Side-chain substitutions in an antibody Fv against a DUF4224 domain-containing protein

The surface covered by this antibody Fv consists of an arginine-rich helix, the loop leading into it, and a neighbouring hairpin of short strands. It belongs to the target, a DUF4224 domain-containing protein from Pseudomonadota. Nothing here is measured: structures and binding effects alike are computational predictions.

Target sequence: MFLTEEEVAELTGYKRARDQVRWLERERFGFVIDGNGRPKVLREVVLARLGSVSSKRKEPQLRLA

Starting Fv: VH: QVQLVQSGAEVKKPGASVKVSCKASGYTFTDHYMHWVRQAPGQGLEWIGYINPEFGTTYYNQKFKNRVTMTRDTSTSTAYMELSRLRSEDTAVYYCARAEVDDETPAELFDIWGQGTTLTVSS VL: DIQMTQSPSSLSASVGDRVTITCKASQSLSTDGNNYLNWYQQKPGKAPKLLIYAASSLQSGVPSRFSGSGSGTDFTLTISPVQAEDFATYYCQQEMDLPYTFGAGTKLELK

Structure prediction before any mutation:
Amino acid sequence: MFLTEEEVAELTGYKRARDQVRWLERERFGFVIDGNGRPKVLREVVLARLGSVSSKRKEPQLRLA
Amino acid sequence: QVQLVQSGAEVKKPGASVKVSCKASGYTFTDHYMHWVRQAPGQGLEWIGYINPEFGTTYYNQKFKNRVTMTRDTSTSTAYMELSRLRSEDTAVYYCARAEVDDETPAELFDIWGQGTTLTVSS
Amino acid sequence: DIQMTQSPSSLSASVGDRVTITCKASQSLSTDGNNYLNWYQQKPGKAPKLLIYAASSLQSGVPSRFSGSGSGTDFTLTISPVQAEDFATYYCQQEMDLPYTFGAGTKLELK
Repeated sequence: MFLTEEEVAELTGYKRARDQVRWLERERFGFVIDGNGRPKVLREVVLARLGSVSSKRKEPQLRLA
Repeated sequence: QVQLVQSGAEVKKPGASVKVSCKASGYTFTDHYMHWVRQAPGQGLEWIGYINPEFGTTYYNQKFKNRVTMTRDTSTSTAYMELSRLRSEDTAVYYCARAEVDDETPAELFDIWGQGTTLTVSS
Repeated sequence: DIQMTQSPSSLSASVGDRVTITCKASQSLSTDGNNYLNWYQQKPGKAPKLLIYAASSLQSGVPSRFSGSGSGTDFTLTISPVQAEDFATYYCQQEMDLPYTFGAGTKLELK
């Protein structure tokens, strides 16, 4: 399930899609850009990155950009 | 000095492909997005897309969907844009442009441009 | 896509004049306290040159006779006083949303 538009804005701290994309790339999140130019981020990707797994272990990440 | 030097003029027939290079110098190539913009003779500017040279990730204007590919070689600090299935309407000057991000606003500034690469597509 | 409408398409001026070029966007270019509108100058055979970013911020090395204003959907580039080197084509460009889009241009000619 993708994060909502509000959740992407909360995660990235930006409302503008271009800023959200740049932030997601810099922070190495997996995402895709939809037909309207907005980033789509899987909730699972965020949970794996921020607290669902040990910070000392990196799991393989799917990059969809 | 910061500069972008593009490959030379190209003449192609319809249906062919072209690959334009853009060599960066004077700055850290992977720290800045690279954008591509074109201008048909006597017309305005048209944005084609960007590449993040650090990760190789891209976004293309949907007008060029399935015909444009942007790549880079970080070892030579060079960005590339390839346009396939060329048509006469693709006749234009093609520019690469570096995006600088302003410290006070998240604006992307096209502060440095390549000299342009002229593409002529004719039978 | 955000459509950018520039007016006028051309104008004639004398050195010393004040000229105003307008740019209208089909959607707001303002968010997060910022205006995502840039102005470029282009002379024949040359790449565009950035003049104004974020609607009103002057790019380094650009003379203060260039100024930008506006927010939301309506933006203005002002040149006062016009100098001989200012006869060129001017483009607005939005970076609010992808794909980035440019106005059709305004040609400033010597009267």

Binder residues carry the label VH or VL and are numbered sequentially along each chain, not by an antibody scheme. Residues without a chain label belong to the target. At the start, VH faces Arg18, Arg22 and Glu25 on the helix and reaches Ile33 in the hairpin, while VL meets Lys15 and Arg16 in the loop. Each trial is made from, and compared with, the best design so far, called the template.

In trial 1, VL M96F is expected to leave binding about as it is. This CDR-L3 methionine only grazes Arg16, and phenylalanine does the same. Exchanging one hydrophobic side chain for another adds no interaction, and the template stays.

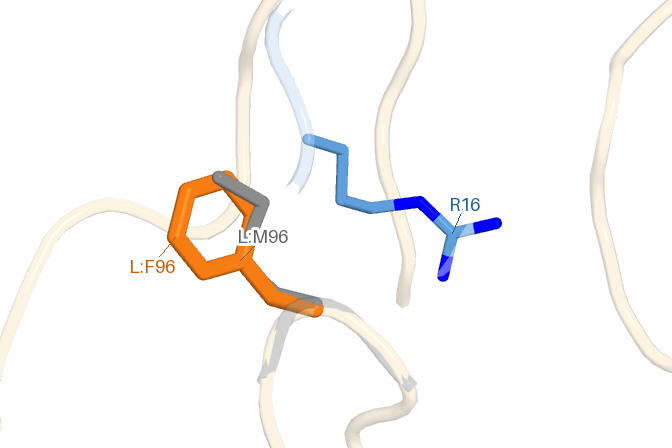
VL M96F beside Arg16, with the old side chain in gray, the new one in orange and the target in blue. Only one of the repeated predictions is pictured each time, with dashes for its possible hydrogen bonds; the description keeps to bonds found in a majority of the models.

With VH P106K/VL T31F in trial 2, the modelled complex seems about as tightly bound. In CDR-H3, VH Pro106 rests against Asp19 and hydrogen-bonds through its backbone to Arg16 and Arg22. Lysine keeps the Arg16 bond and trades the others for packing and a hydrogen bond with Tyr14. In CDR-L1, phenylalanine lies against Lys15 and Arg16, which threonine hardly reaches, but neighbouring VL Asp32 lets go of Lys15. Gains and losses may cancel, and neither substitution is kept.

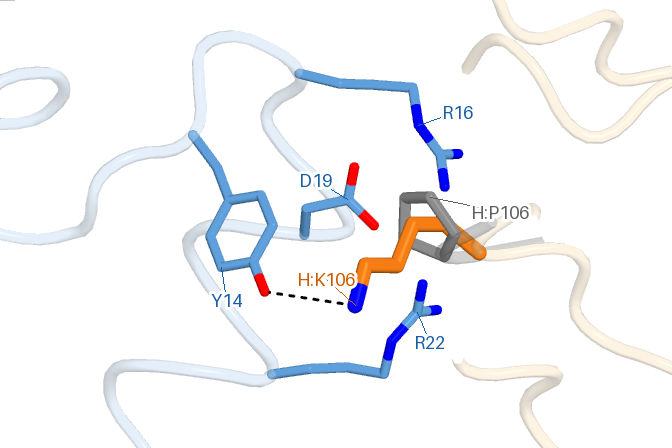
VH P106K with target Tyr14, Arg16, Asp19 and Arg22.

In trial 3, the VH Y50R/F55H change seems to hurt predicted binding severely. In the template, these CDR-H2 rings lie against Arg18 and Glu25 respectively. The variant cannot be placed reliably, so its contacts are unknown. An arginine facing Arg18 could be repelled, although its effect cannot be separated from the histidine's.

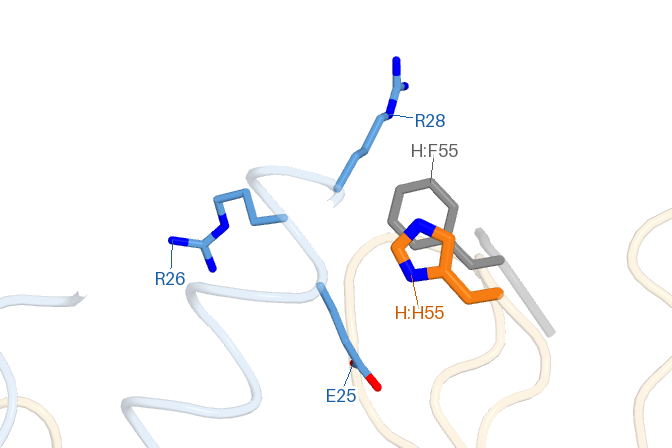
VH F55H with target Glu25, Arg26 and Arg28.

For trial 4, consider VH N52G/VL Y100Q. Relative to the template, predicted affinity is lowered. VH Asn52 in CDR-H2 hydrogen-bonds to Glu25, while VL Tyr100 in CDR-L3 brushes Arg16 and Arg18. The variant has no dependable pose. Glycine cannot supply a side-chain hydrogen bond, which may matter, but so may the missing ring.

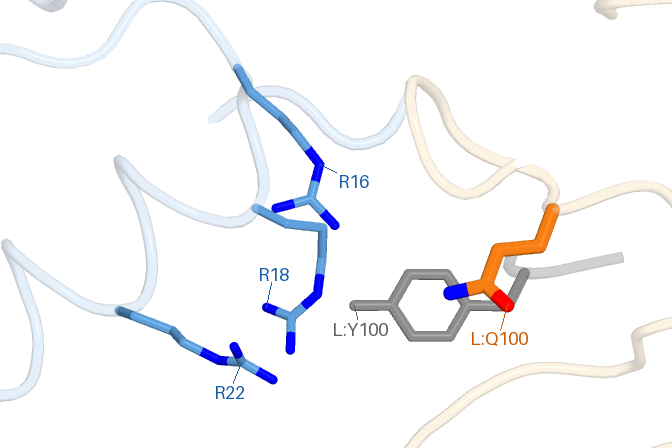
VL Y100Q with target Arg16, Arg18 and Arg22.

For the binder carrying VL M96N in trial 5, predicted association is strongly favored over the template. Asparagine, like methionine, only skims Arg16. Elsewhere, VL Thr31 settles against Lys15 and Arg16, and VH Glu108 loses its packing with Arg22. A smaller, polar residue may help the light-chain loops seat against the target, though its direct contacts do not explain so large a gain. This variant becomes the template.

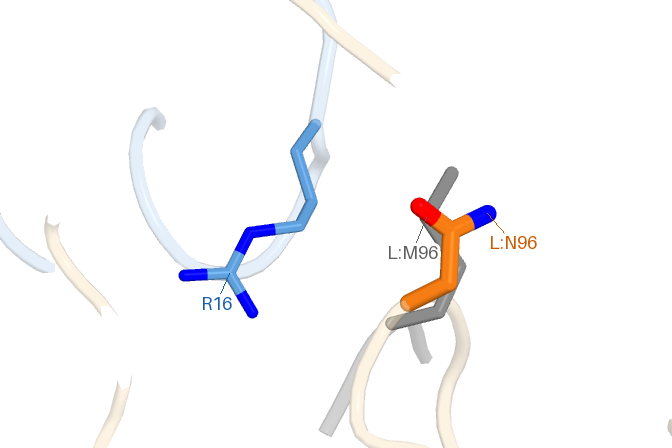
VL M96N beside target Arg16.

In trial 6, VH P106F is expected to leave binding essentially unchanged. Phenylalanine retains the Asp19 contact and the backbone bond to Arg16, adds packing with Tyr14, and drops the bond to Arg22. VL Leu98 gains contact with Gly37, while VH Val101 leaves Arg22. The exchange appears even, so proline stays.

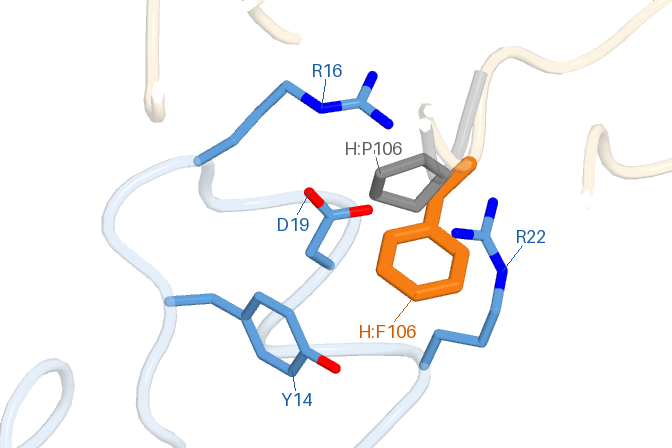
VH P106F with target Tyr14, Arg16, Asp19 and Arg22.

With VH N52S/T57L in trial 7, the computed complex seems about as tightly bound as the template. Serine preserves asparagine's hydrogen bond to Glu25. Leucine, also in CDR-H2, gives up threonine's bond to Glu25 and instead leans on Glu25, Phe31 and Ile33, while VL Tyr100 loses a hydrogen bond to Arg18. Nonpolar packing perhaps offsets the polar losses. The pair is not carried forward.

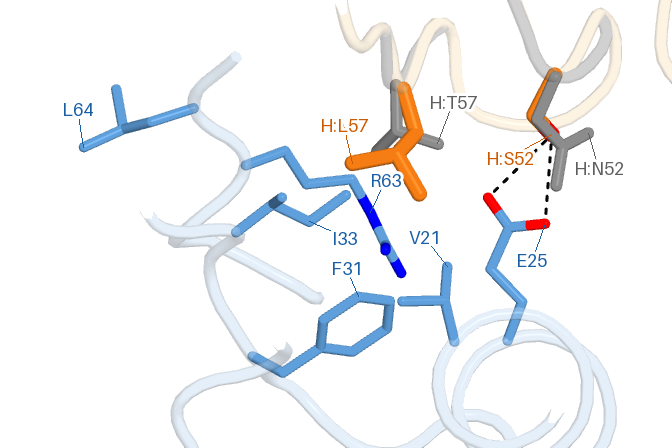
VH N52S/T57L, with the old binder laid onto the new pose, near target Val21, Glu25, Phe31 and Ile33.

In trial 8, the VL T31D change seems to hurt predicted binding. Threonine lies against Lys15 and Arg16, so an acid might look attractive here. Yet aspartate loses that packing and sits near Asp19, and VL Asp32 also loses its hold on Lys15. Repulsion from Asp19 is a plausible cause: even a mostly basic patch can contain an unfavorable neighbour for a carboxylate.

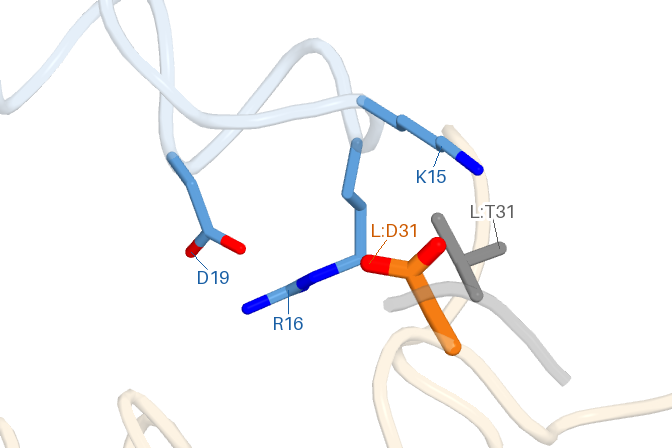
VL T31D with target Lys15, Arg16 and Asp19.

For trial 9, consider VH H35Q/VL E95W. Predicted affinity falls far below the template's. VH His35 in CDR-H1 has only a marginal contact with Arg18, whereas VL Glu95 in CDR-L3 holds Arg16 by a salt bridge and a backbone hydrogen bond. No trustworthy arrangement emerges for the variant. Tryptophan removes the charge and adds bulk, making it the likelier culprit, but the pair does not isolate it.

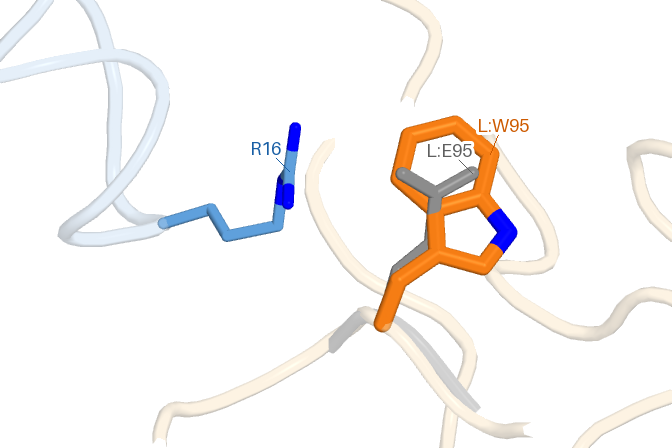
VL E95W beside target Arg16.

In trial 10, VL Y36L is expected to weaken binding. Leucine at this CDR-L1 position still touches Arg16, as tyrosine does, but the salt bridge between VL Glu95 and Arg16 disappears. In this template, the aromatic ring may help orient the arginine toward its acidic partner.

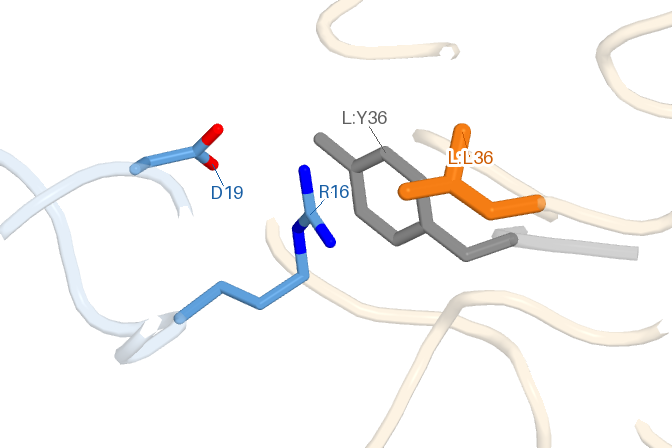
VL Y36L with target Arg16 and Asp19.

With VH P106L/VL L98Y in trial 11, the modelled complex seems more tightly bound. VH Leu106 keeps the Asp19 contact and the backbone bond to Arg16, loses the bond to Arg22, and reaches Tyr14. In CDR-L3, VL Tyr98 lies against Gly37, where leucine only skirts the hairpin; a glycine leaves its backbone exposed to a flat ring. VL Tyr36 gains a hydrogen bond to Asp19 and VH Glu108 packs against Arg18, although some other VH contacts with the helix go. Either substitution or both may supply the benefit, and both enter the template.

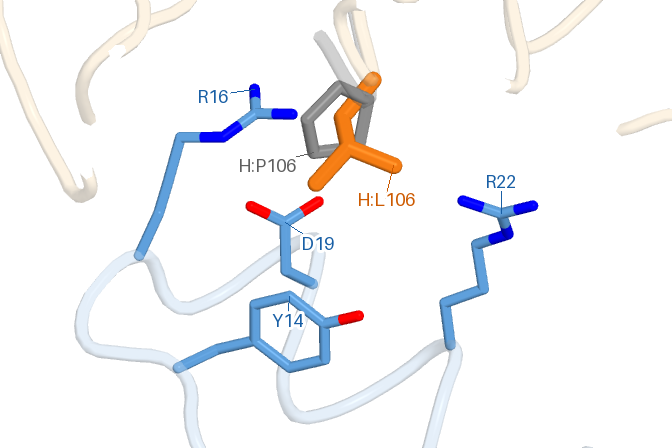
VH P106L with target Tyr14, Arg16, Asp19 and Arg22.

In trial 12, the VL E95I change seems to hurt computed binding. Isoleucine preserves the backbone hydrogen bond to Arg16 but cannot form glutamate's salt bridge. Since no other contact changes, this single substitution suggests that the negative charge itself contributes.

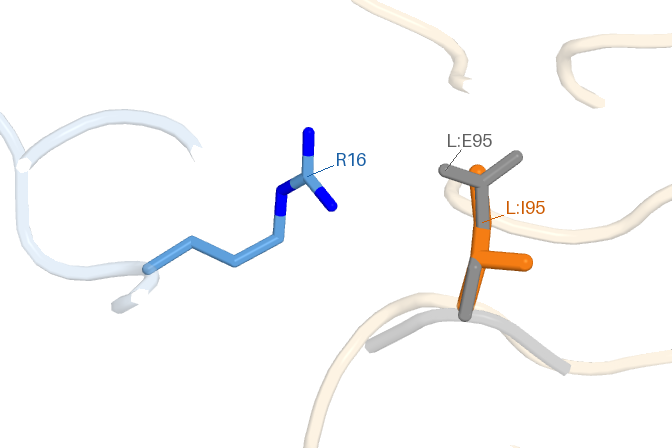
VL E95I beside target Arg16.

For the binder carrying VH Y33A/VL Y36V in trial 13, predicted association is on par with the template. VH Tyr33 in CDR-H1 lies against Arg18 and Glu25 and hydrogen-bonds to the latter, while alanine makes no lasting contact. Valine keeps the Arg16 packing of VL Tyr36 but not its bond to Asp19. VL Glu95 and VH Leu106 also lose their polar links to Arg16. New hydrogen bonds from VH Thr57 to Glu25, VH Tyr59 to Gly37 and VH Leu106 to Arg18 may compensate, but the contacts do not fully explain this tolerance. The template keeps both tyrosines.

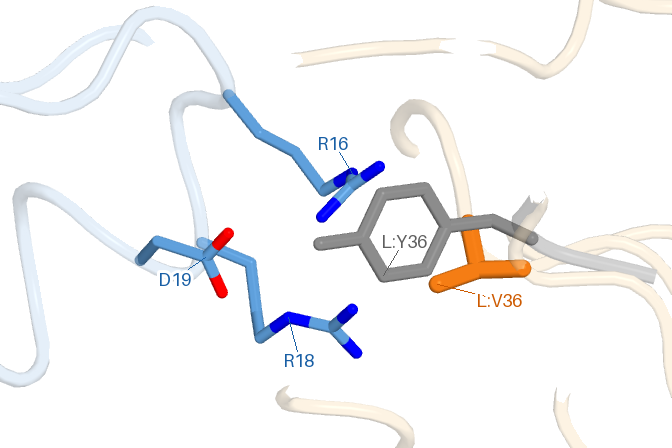
VL Y36V with target Arg16, Arg18 and Asp19.

In trial 14, VH Y59H/VL E95D is expected to improve binding. Histidine in CDR-H2 retains tyrosine's packing with Ile33, Asn36 and Gly37, but leaves Gly35 and hydrogen-bonds to the backbone of Gly37 instead. Aspartate preserves both the salt bridge and the backbone bond to Arg16, and VL Tyr98 gains contact with Ala17. The shorter side chains may allow a closer fit, though their contributions cannot be separated. Both join the template.

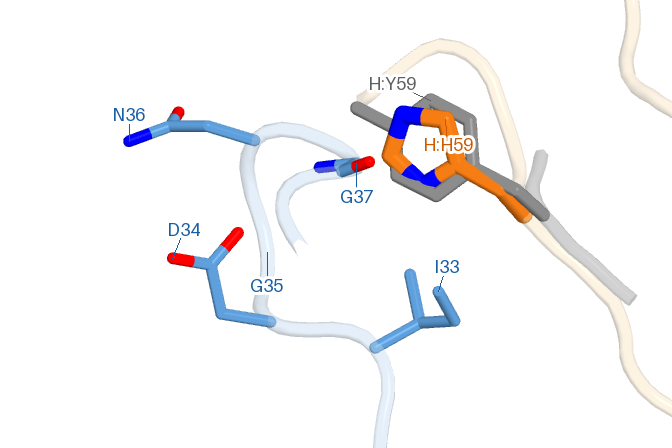
VH Y59H with target residues Ile33 through Gly37.

With VH H59Y/VL D97N in trial 15, the modelled complex seems more loosely bound. The restored tyrosine moves its hydrogen bond from Gly37 back to Gly35, and VH Gln62 loses its bond to Asn36. In CDR-L3, VL Asp97 forms a salt bridge with Arg38, whereas the similarly sized but neutral asparagine finds no stable partner. Either disturbance at the hairpin could account for the decline.

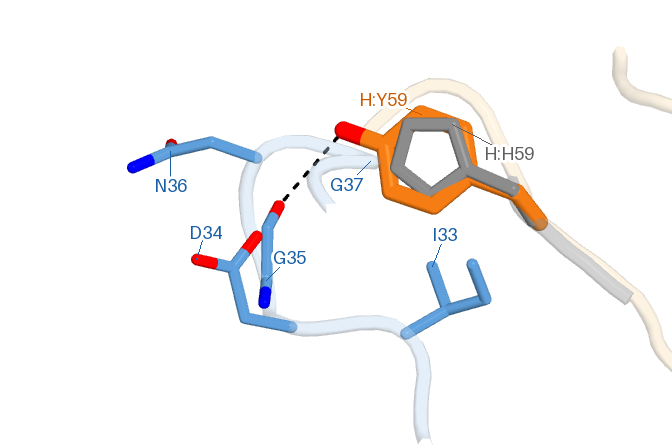
VH H59Y with target residues Ile33 through Gly37.

In trial 16, the VH Y33K/N52V change seems to hurt predicted binding greatly. Both original residues hydrogen-bond to Glu25, and the variant's position on the target is too uncertain to read contacts from. Trial 13 tolerates the loss of VH Tyr33, so the missing ring is probably not the whole reason. A positive charge near Arg18, or the removal of both Glu25 partners together, may be responsible.

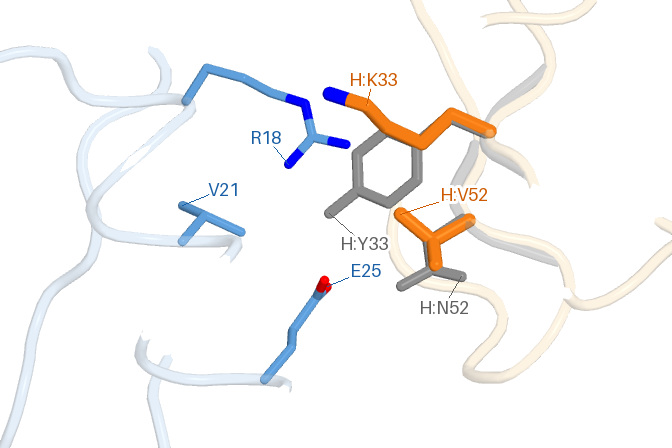
VH Y33K/N52V, laid onto the earlier design's pose, with target Arg18, Val21 and Glu25.

For trial 17, consider VH L106I/VL N96W. Relative to the template, predicted affinity is sharply lowered. Isoleucine, which branches closer to the backbone, keeps the Arg16 hydrogen bond but loses leucine's contacts with Tyr14 and Asp19. Tryptophan presses against Arg16, while VL Thr31 leaves Lys15 and Arg16 and VH Asp103 loses its salt bridge to Arg22. The large ring may undo the seating seen with asparagine, though isoleucine may share the blame.

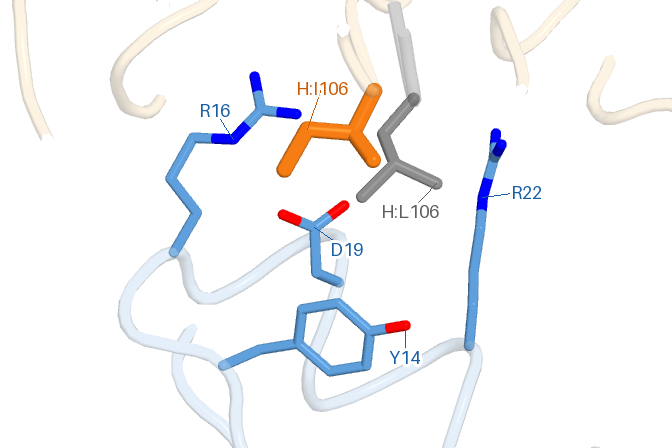
VH L106I with target Tyr14, Arg16, Asp19 and Arg22.

The best design overall is the template from trial 14. It carries VH Y59H/P106L and VL E95D/M96N/L98Y, has a confidently modelled interface, and is predicted to bind far better than the start.

Final Fv: VH: QVQLVQSGAEVKKPGASVKVSCKASGYTFTDHYMHWVRQAPGQGLEWIGYINPEFGTTHYNQKFKNRVTMTRDTSTSTAYMELSRLRSEDTAVYYCARAEVDDETLAELFDIWGQGTTLTVSS VL: DIQMTQSPSSLSASVGDRVTITCKASQSLSTDGNNYLNWYQQKPGKAPKLLIYAASSLQSGVPSRFSGSGSGTDFTLTISPVQAEDFATYYCQQDNDYPYTFGAGTKLELK

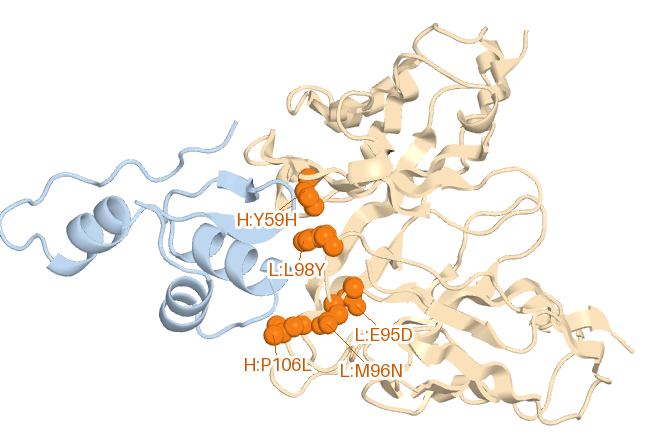
The whole final complex, with the target in pale blue, the binder in pale orange and the side chains of VH Y59H/P106L and VL E95D/M96N/L98Y as orange spheres.

At the target's Tyr14 to Arg16 loop, the predictions favor an acid at VL 95 to pair with Arg16, supported by packing from VL Thr31 and VL Tyr36. They also favor small, polar asparagine at VL 96, the only gain traced to a single substitution. VH 106 accepts several side chains, with leucine covering Tyr14 and Asp19 in the best design.

Along the helix, the favored design offers VH Glu108 to Arg18, VH Asp103 to Arg22, and hydrogen-bond donors at VH 33 and VH 52 to Glu25. At the hairpin, it places rings at VH 59 and VL 98 against Gly37 and an aspartate at VL 97 against Arg38, although the evidence for these comes from paired substitutions.

The predictions disfavor aspartate at VL 31, leucine at VL 36 and a nonpolar residue at VL 95. Less certainly, they argue against new positive charges facing Arg18, tryptophan at VL 96, isoleucine at VH 106, and a residue at VH 52 that cannot hydrogen-bond through its side chain.